# Tuning a Nanobody Interface Against a GPW/gp25 Family Protein

The target is a GPW/gp25 family protein from Piscirickettsiaceae, possibly a single domain of it: MNRTTGKVLSGIDHLRQRIADVLTTPMGTRVMRRDYGSRVFELIDNPMNERFKVEITMAVYEAFKSPVNGLYDLTLISVSVTANTSGQSFIDIEGKYVPTGEMLKLEQIAL

The starting binder is a 116-residue nanobody: EVQLVESGGGLVQAGGSLRLFCAASGFTLSDYYVAWLRQAPGKRREWVALISDEGFKTYADSVKDRFTISRDNAKNTVSLQMNSLKPEDTAIYFCARFNGSEPPLWGQGTQVTVSS

Here is the predicted structure of the unmutated complex.
């Protein structure tokens, strides 16, 4: 019996949504310290160049480290920042999904 | 004086390997993220690899699985092992430190030339 279960896909789809919410939520827009979100929003208004790809990569890594963001269920392995011909920025993330140990690649997370 | 100095560049045949070094003086490199970028003649500077202060590593797709970034905090250095080199890898290679609140500090670069 070879049926793909919706529960595994639901868990990964939920993780993708949580990552996107963290990365697109500006820190400091609510109450005090250690805010939910990331610095990525502050960086995407700058002209996309290779220096800012490094800075965005740092901001993504820091967002995963922050306990308030609650991204414990993915161990981050790699982050790649790309841009399309229109200059829109995307994040490709590779990591280990902690609950199952499965290697995941989450592509084209829009910023 | 606070500076980064790249070394290890040179001429190598396609398919060969080279190891670049980024040495810091005047500050402790272990407190910083370090990136390697490269610039081919007539092209914009291109990001290659990044290592965090805690050892997280990530790479541009074009060099993934061929290049390895490493840090040696005891020697205050970061290195880039470049394997399976291609002519398209020909560039000036720069290291830079980042911490998110200061402007980056750049080295002066080291030339890598890959002949076919």
């Amino acid at each position: 019996m070879n049926r793909t279960t919706g529960k595994v896909l639901s868990g990964i789809d939920h993780l993708r949504q949580r990552i996107a919410d963290v990365l697109t939520t500006p820190m400091g827009t609510r109450v005090m310290r250690r805010d939910y979100g990331s610095r990525v929003f502050e960086l995407i208004d700058n002209p996309m160049n290779e220096r800012f790809k490094v800075e965005i990569t740092m901001a993504v890594y820091e967002a995963f480290k922050s306990p308030v963001n609650g991204l414990y269920d993915l161990t981050l392995i790699s982050v790649s920042v790309t841009a399309n011909t229109s200059g829109q920025s995307f994040i490709d993330i590779e990591g280990k999904y902690v609950p199952t140990g499965e290697m995941l690649k989450l592509e084209q997370i829009a910023l | 004086e606070v500076q980064l100095v790249e070394s290890g560049g040179g001429l190598v045949q396609a398919g060969g390997s080279l190891r670049l070094f980024c040495a810091a003086s005047g500050f402790t490199l272990s407190d910083y993220y370090v990136a390697w970028l490269r610039q081919a003649p007539g092209k914009r500077r291109e990001w290659v690899a990044l290592i965090s202060d805690e050892g997280f590593k990530t790479y541009a797709d074009s060099v993934k699985d061929r290049f390895t970034i490493s840090r040696d905090n005891a020697k205050n250095t970061v290195s880039l092992q470049m394997n399976s080199l291609k002519p398209e890898d020909t560039a000036i290679y720069f290291c830079a430190r980042f911490n998110g609140s200061e402007p980056p500090l750049w080295g002066q670069g080291t030339q890598v030339t890959v002949s076919s």

Residues are numbered sequentially along each chain, without an antibody numbering scheme. All structures and effects described here come from computation, and none has been confirmed by experiment.

The site combines a helical face of the target, including Val54, Met58, Tyr61, Glu62 and Lys65, with a strand that includes Leu76 to Val79. The binder's Tyr33 (CDR1) and Phe98 (CDR3) lie against the helical face, while Phe56 (CDR2) bridges helix and strand. Each variant is compared with the template, the best design up to that point.

## S52N and K57Y

When the CDR2 replacements S52N and K57Y are modeled together, the complex is strongly destabilized. In the template, Ser52 rests against the target's Tyr61, while Lys57 only grazes the target's Ile77. The variant has no reliable pose, so neither replacement can be singled out.

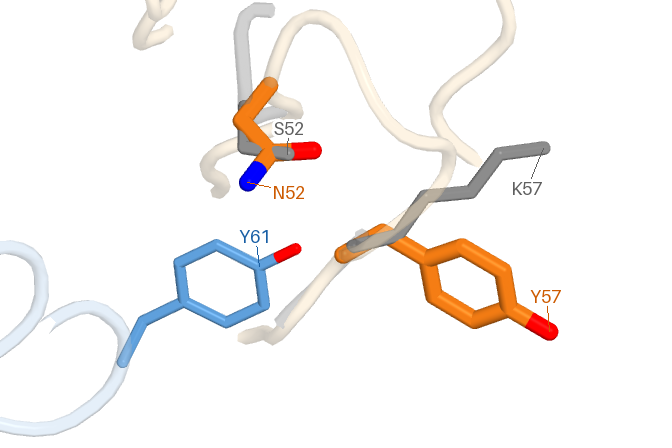
S52N and K57Y with the target's Tyr61, showing old side chains in gray, new ones in orange and target residues in blue. Each close-up shows one of several predicted models, with close polar atoms joined by dashes; the text counts only contacts that most of the models share.

## F56W

With F56W, the binder is predicted to bind much less readily. Its Phe56 lies against the target's Tyr61, Leu76, Ile77 and Ser78. Tryptophan keeps the aromatic character but adds bulk, which this template may not accommodate. No dependable pose emerges to test that idea.

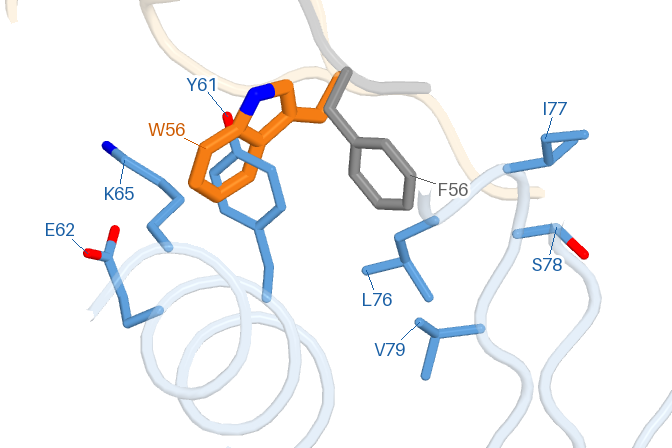
F56W laid onto the earlier design's pose, with target residues including Tyr61 and Leu76 to Val79.

## Y33N and E54D

If Y33N and E54D are applied, predicted binding goes down. The binder's Tyr33 covers the target's Met58, Tyr61 and Glu62 and hydrogen-bonds to Glu62. In CDR2, its Glu54 hydrogen-bonds to the target's Tyr61 and forms a salt bridge with Lys65. Losing the ring seems more drastic than shortening the acid, but the variant's pose is too uncertain to say.

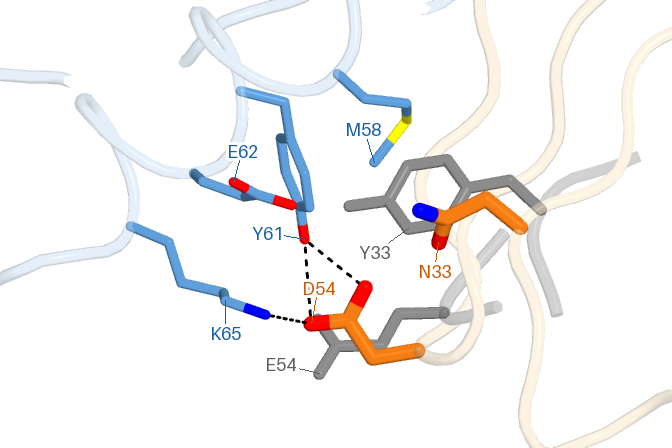
Y33N and E54D with the target's Met58, Tyr61, Glu62 and Lys65.

## G100W

For the G100W variant, the predicted strength of binding grows. Gly100 in the binder's CDR3 has no side chain and scarcely reaches the target. Tryptophan spreads across the target's Arg39, Leu43, Glu55, Met58, Ala59 and Glu62, and hydrogen-bonds to Glu62. An indole suits such a mixed patch, offering both a broad nonpolar face and an NH donor.

The binder's framework Trp47 loses its packing against the target's Glu50, apparently a smaller cost. G100W enters the template.

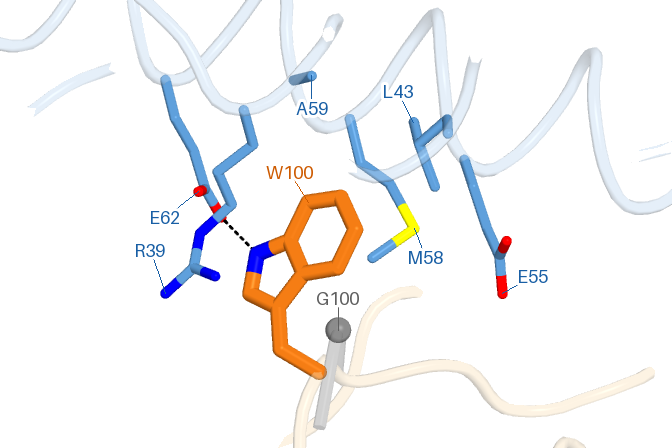
G100W with the target's Arg39, Leu43, Glu55, Met58, Ala59 and Glu62.

## S52P and Y59L

The S52P and Y59L variant should bind far less tightly than the template, according to the model. The binder's Ser52 touches the target's Tyr61, whereas its Tyr59, also in CDR2, has no persistent target contact. Proline restricts the backbone and could reshape the loop, but no reliable pose is found and the two effects cannot be separated.

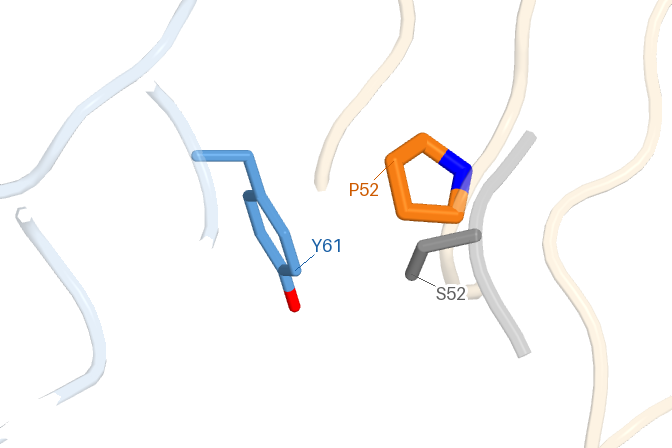
S52P with the target's Tyr61.

## Y33L and T58I

Modeling Y33L with T58I strongly destabilizes the complex and leaves its arrangement unclear. Both replacements remove a binder hydroxyl. Leucine cannot reproduce the hydrogen bond from Tyr33 to the target's Glu62, and isoleucine lacks the polar group of Thr58, a CDR2 residue that bonds to the backbone of the target's strand. Either change could contribute.

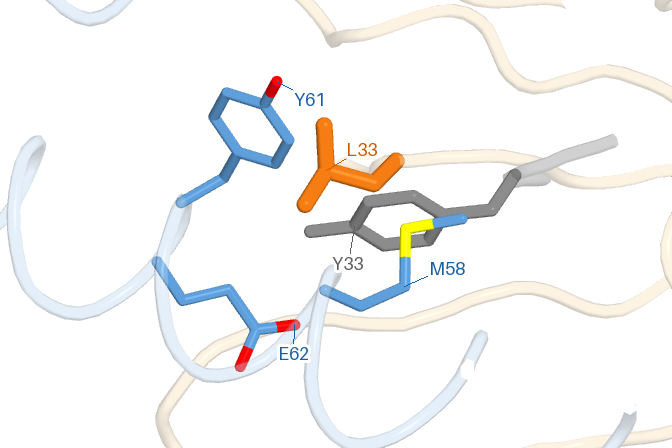
Y33L with the target's Met58, Tyr61 and Glu62.

## F56Y and F98T

Carrying F56Y and F98T, the binder is expected to bind much less readily. Its Phe56 meets the target's Tyr61, Leu76 and Ile77, and its Phe98 covers the target's Arg51, Val54, Glu55 and Met58. Threonine offers far less surface than a phenyl ring, and tyrosine adds a hydroxyl that needs a partner. Without a dependable pose, both explanations remain conjecture.

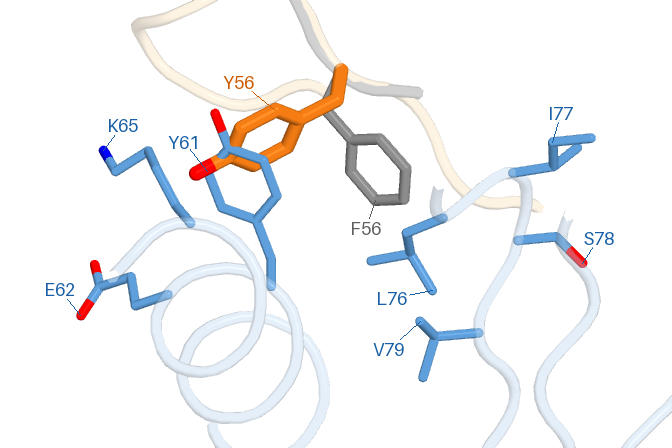
F56Y laid onto the earlier design's pose, with target residues including Tyr61 and Leu76 to Val79.

## Y33W and E54D

If Y33W and E54D are introduced, predicted binding goes up. The binder's Trp33 stays on the target's Met58 and Tyr61 but gives up Glu62, hydrogen bond included. Its Asp54 keeps the hydrogen bond to the target's Tyr61 and the salt bridge with Lys65, and now also packs against Tyr61. Nearby, the binder's Leu50 takes over from Ala35 in touching the target's Val54, and its Phe98 leaves the target's Glu55.

A broader ring and a shorter acid may fit more closely around the target's Tyr61, though their shares are unknown. Both are carried forward.

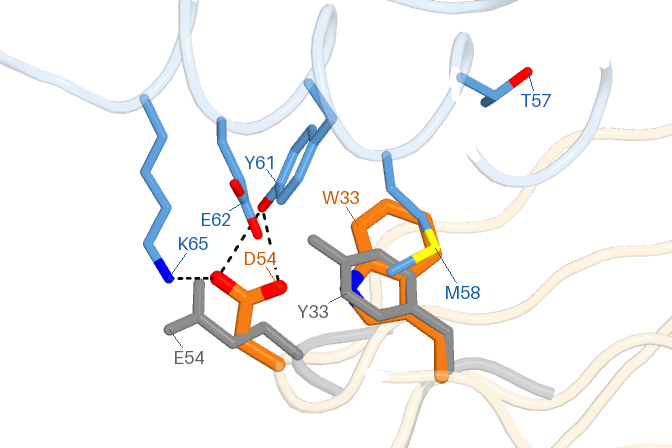
Y33W and E54D with the target's Thr57, Met58, Tyr61, Glu62 and Lys65.

## D54A

For the D54A variant, the computed strength of binding shrinks. Alanine cannot make the hydrogen bond or salt bridge that the binder's Asp54 makes, and it only brushes the target's Tyr61 and Lys65. This lone replacement suggests that the carboxylate is a working part of the interface.

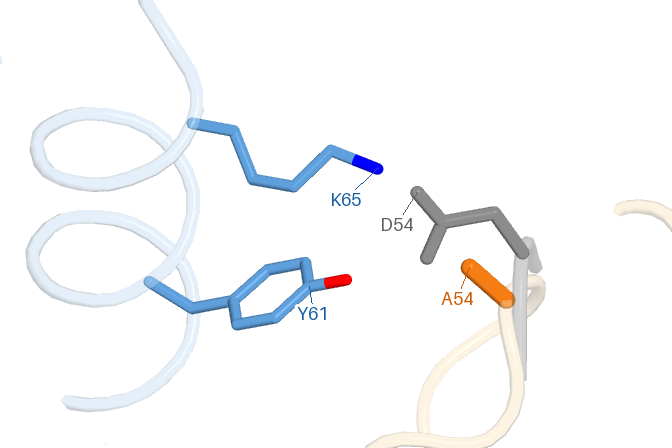
D54A with the target's Tyr61 and Lys65.

## F56W and T58N

The F56W and T58N variant is predicted to bind more tightly than the template. The binder's Trp56 retains the target's Tyr61, Leu76 and Ile77, adds Thr57 and Val79, and hydrogen-bonds to the Leu76 backbone. At binder position 58, threonine bonds to the backbone of the target's Ile77 in the template. Asparagine bonds to that of Val79 instead and also rests against the target's Thr57.

Exposed backbone groups along a strand make natural partners for indole and amide side chains. Yet F56W alone was strongly unfavorable in the starting design, so its effect seems to depend on context, whether Asn58 or the intervening replacements. Both join the template.

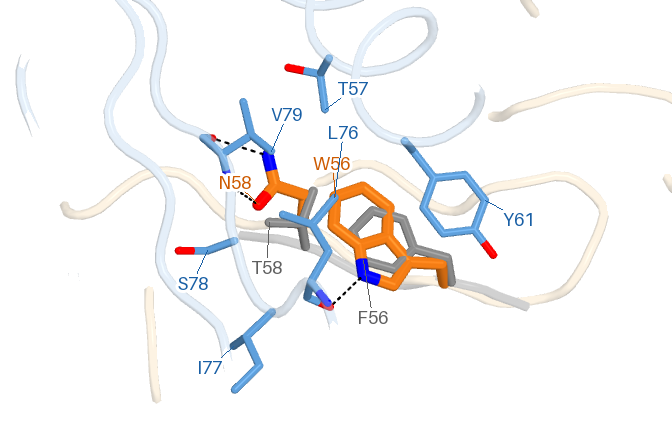
F56W and T58N with the target's Thr57, Tyr61 and Leu76 to Val79.

## S52R

When S52R is modeled, the complex is greatly destabilized and no longer takes a well-defined pose. A long, charged side chain replaces the binder's small serine beside the target's Tyr61. Crowding is a plausible cause, and would also fit the results with asparagine and proline here, although those came with other replacements.

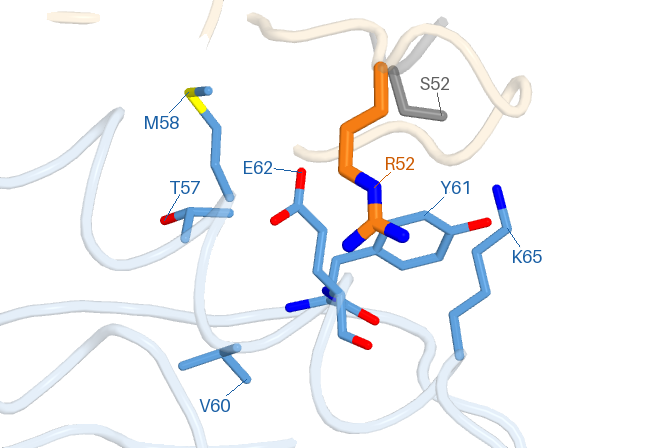
S52R laid onto the earlier design's pose, with target residues including Met58, Tyr61, Glu62 and Lys65.

## N58I and W100K

With N58I and W100K, the binder is predicted to bind less readily. Its Ile58 lies against the target's Thr57, Ser78 and Val79 but loses the backbone hydrogen bond. Its Lys100 only skims the target's Arg39, Met58 and Glu62, so a positive charge near that glutamate appears a poor substitute for the indole. The binder's Ser52 also leaves the target's Tyr61. Any of these losses may count.

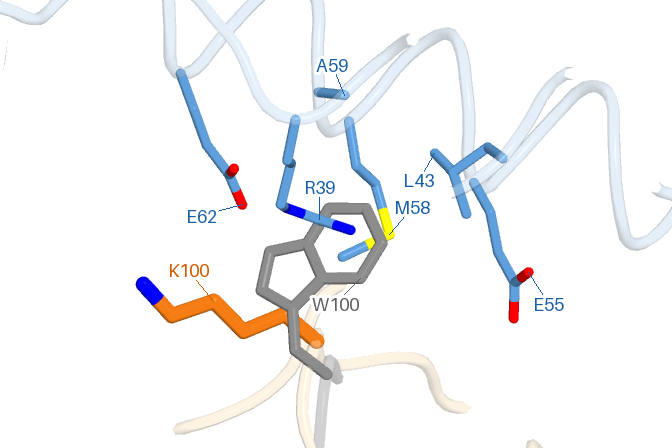
W100K with the target's Arg39, Leu43, Glu55, Met58, Ala59 and Glu62.

## W33N

If W33N is applied, binding is expected to go down. The binder's Asn33 still touches the target's Met58 but no longer reaches Tyr61. In CDR3, Trp100 loses the target's Glu55 and Met58, and Phe98 loses its Arg51, despite new contacts elsewhere. The ring at position 33 may therefore help seat CDR3 as well as cover the helix.

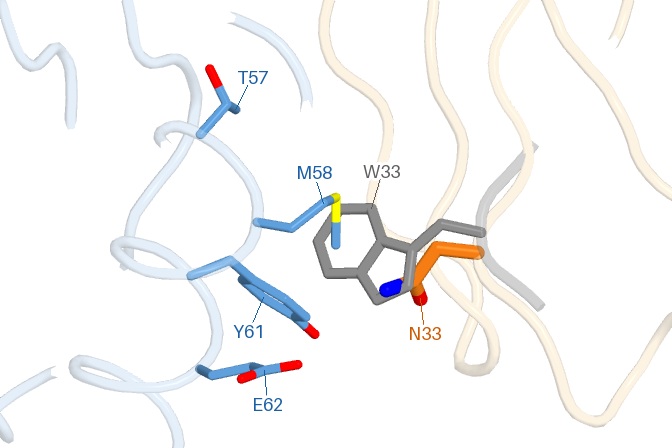
W33N with the target's Thr57, Met58, Tyr61 and Glu62.

## W33R

For the W33R variant, the modeled strength of binding declines. The binder's Arg33 keeps the target's Met58 and gains a salt bridge with Glu62, but it too loses Tyr61. CDR3 again sheds contacts, including those of Trp100 with the target's Leu43 and Glu55. Aromatic packing seems worth more here than an ion pair.

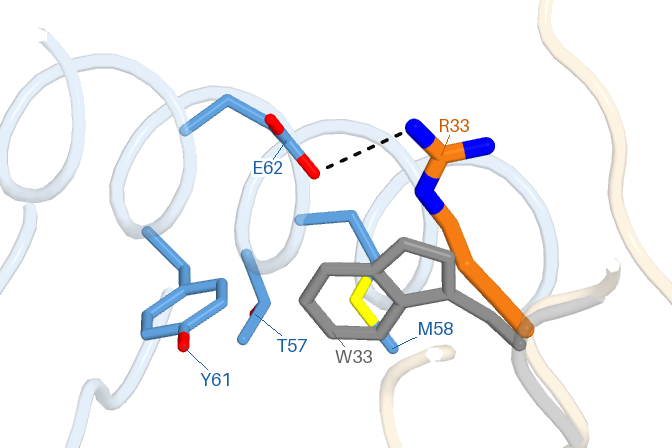
W33R with the target's Thr57, Met58, Tyr61 and Glu62.

## N58D and W100M

The N58D and W100M variant should, by prediction, bind less tightly than the template. The binder's Asp58 keeps the bond to the target's Val79 backbone, trades Thr57 for Ser78 and gains a salt bridge with Lys53. Its Met100 retains only the target's Arg39 and Met58.

The binder's framework also shifts: Trp47 loses a backbone hydrogen bond to the target's Glu50, and Lys64 loses a salt bridge with the target's Glu94. Reduced coverage at position 100 is a likely contributor, but neither replacement is isolated.

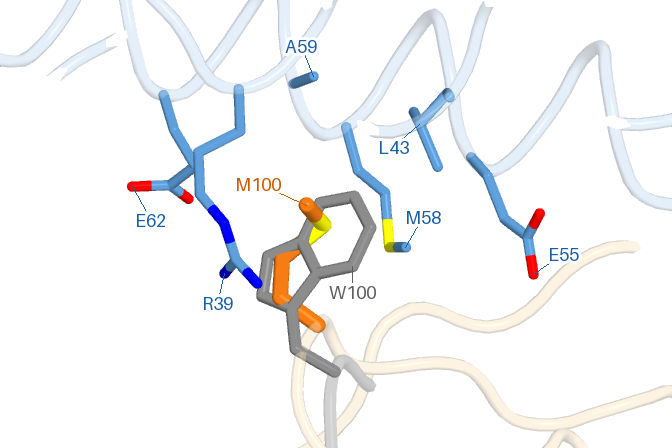
W100M with the target's Arg39, Leu43, Glu55, Met58, Ala59 and Glu62.

## K57A and W100E

Modeling K57A with W100E destabilizes the complex. The binder's Ala57, like the lysine before it, merely grazes the target's Ile77. Its Glu100 forfeits the indole's packing and hydrogen bond, and sets a negative charge near the target's Glu62. The contacts point toward W100E, although K57A is not tested alone.

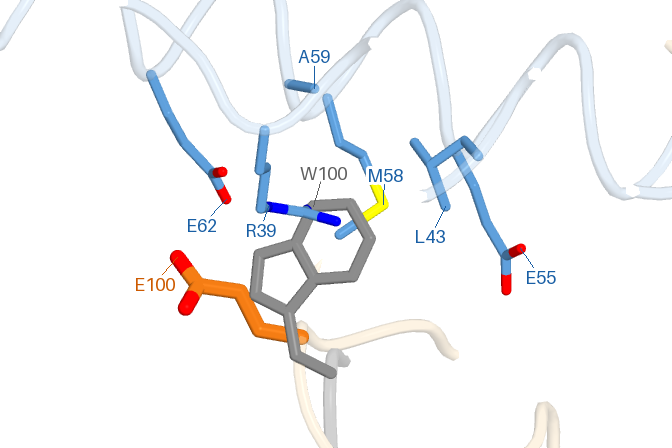
W100E with the target's Arg39, Leu43, Glu55, Met58, Ala59 and Glu62.

## D54K

Given D54K, the binder is predicted to bind far less readily. Its Lys54 makes no lasting target contact, and its Ser52 and Trp47 lose the target's Tyr61 and Val54, respectively. The penalty exceeds that of D54A, probably because lysine both removes the attraction to the target's Lys65 and introduces repulsion.

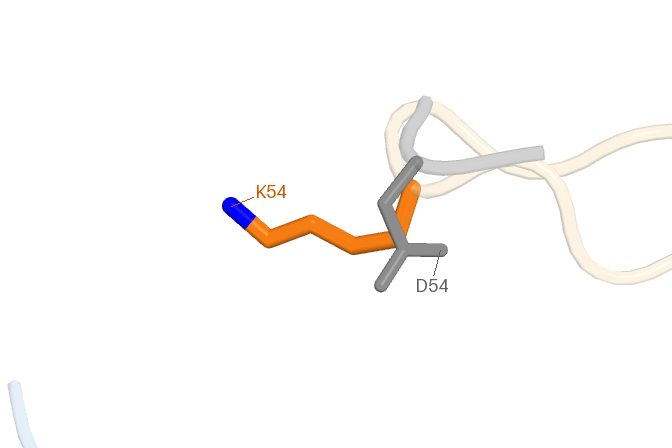
D54K, with the old binder laid onto the new pose and no target residue close enough to be drawn.

## S52Q

If S52Q is introduced, computed binding goes down. The binder's Gln52 touches the target's Tyr61 just as serine does, and its framework Glu46 gains contact with the target's Glu50. The contacts do not explain the decline, though it fits a preference for a small side chain here.

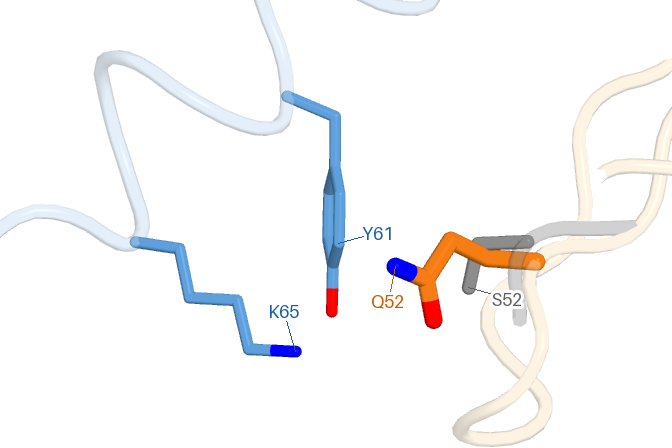
S52Q with the target's Tyr61 and Lys65.

## P104D

For the P104D variant, the predicted strength of binding shrinks. Pro104 in the binder's CDR3 leans on the target's Arg51. Aspartate might pair with that arginine, but it forms no stable target contact. The binder's Pro103 takes up Arg51 as Phe98 loses it, and Trp100 loses the target's Leu43 and Glu55. Proline's rigidity may help hold the loop in place.

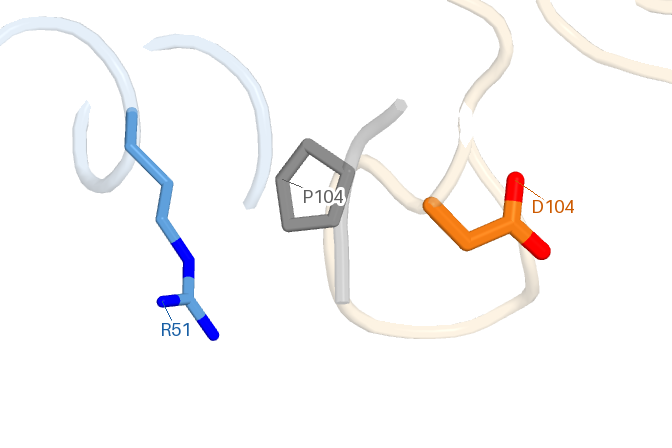
P104D with the target's Arg51.

## The resulting design

The best design combines Y33W, E54D, F56W, T58N and G100W. It is predicted to bind far better than the starting nanobody, and its interface is modeled with confidence.

Its sequence is: EVQLVESGGGLVQAGGSLRLFCAASGFTLSDYWVAWLRQAPGKRREWVALISDDGWKNYADSVKDRFTISRDNAKNTVSLQMNSLKPEDTAIYFCARFNWSEPPLWGQGTQVTVSS

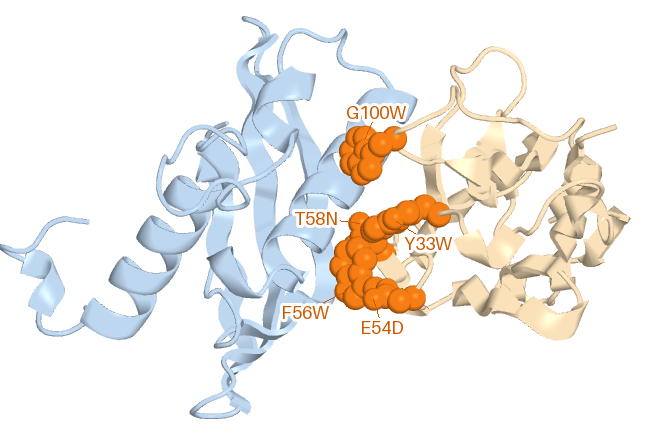
The whole final complex, with the target in pale blue, the binder in pale orange and side chains that differ from the start as orange spheres.

## What this target wants from a binder

The predictions favor broad aromatic side chains on the helical face. Tryptophan at binder position 100 covers the target's patch around Leu43, Met58 and Ala59 and bonds to Glu62. Tryptophan at position 33 spans the target's Met58 and Tyr61, while the binder's Phe98 and Pro104 extend the interface to the target's Arg51.

In CDR2, they favor an acid at position 54, facing the target's Tyr61 and Lys65, and a small serine at position 52. Along the target's strand, the preferred combination is the binder's Trp56 with Asn58, both bonding to backbone, although that tryptophan is favorable only in context. The binder's framework Trp47 and Lys64 add links to the target's Glu50 and Glu94.

The models disfavor removing or reversing the charge at binder position 54, enlarging position 52, and replacing Pro104 with aspartate. Variants that give up the ring at position 33, 98 or 100 all fare worse, even when they gain a salt bridge, though only position 33 loses its ring in isolation.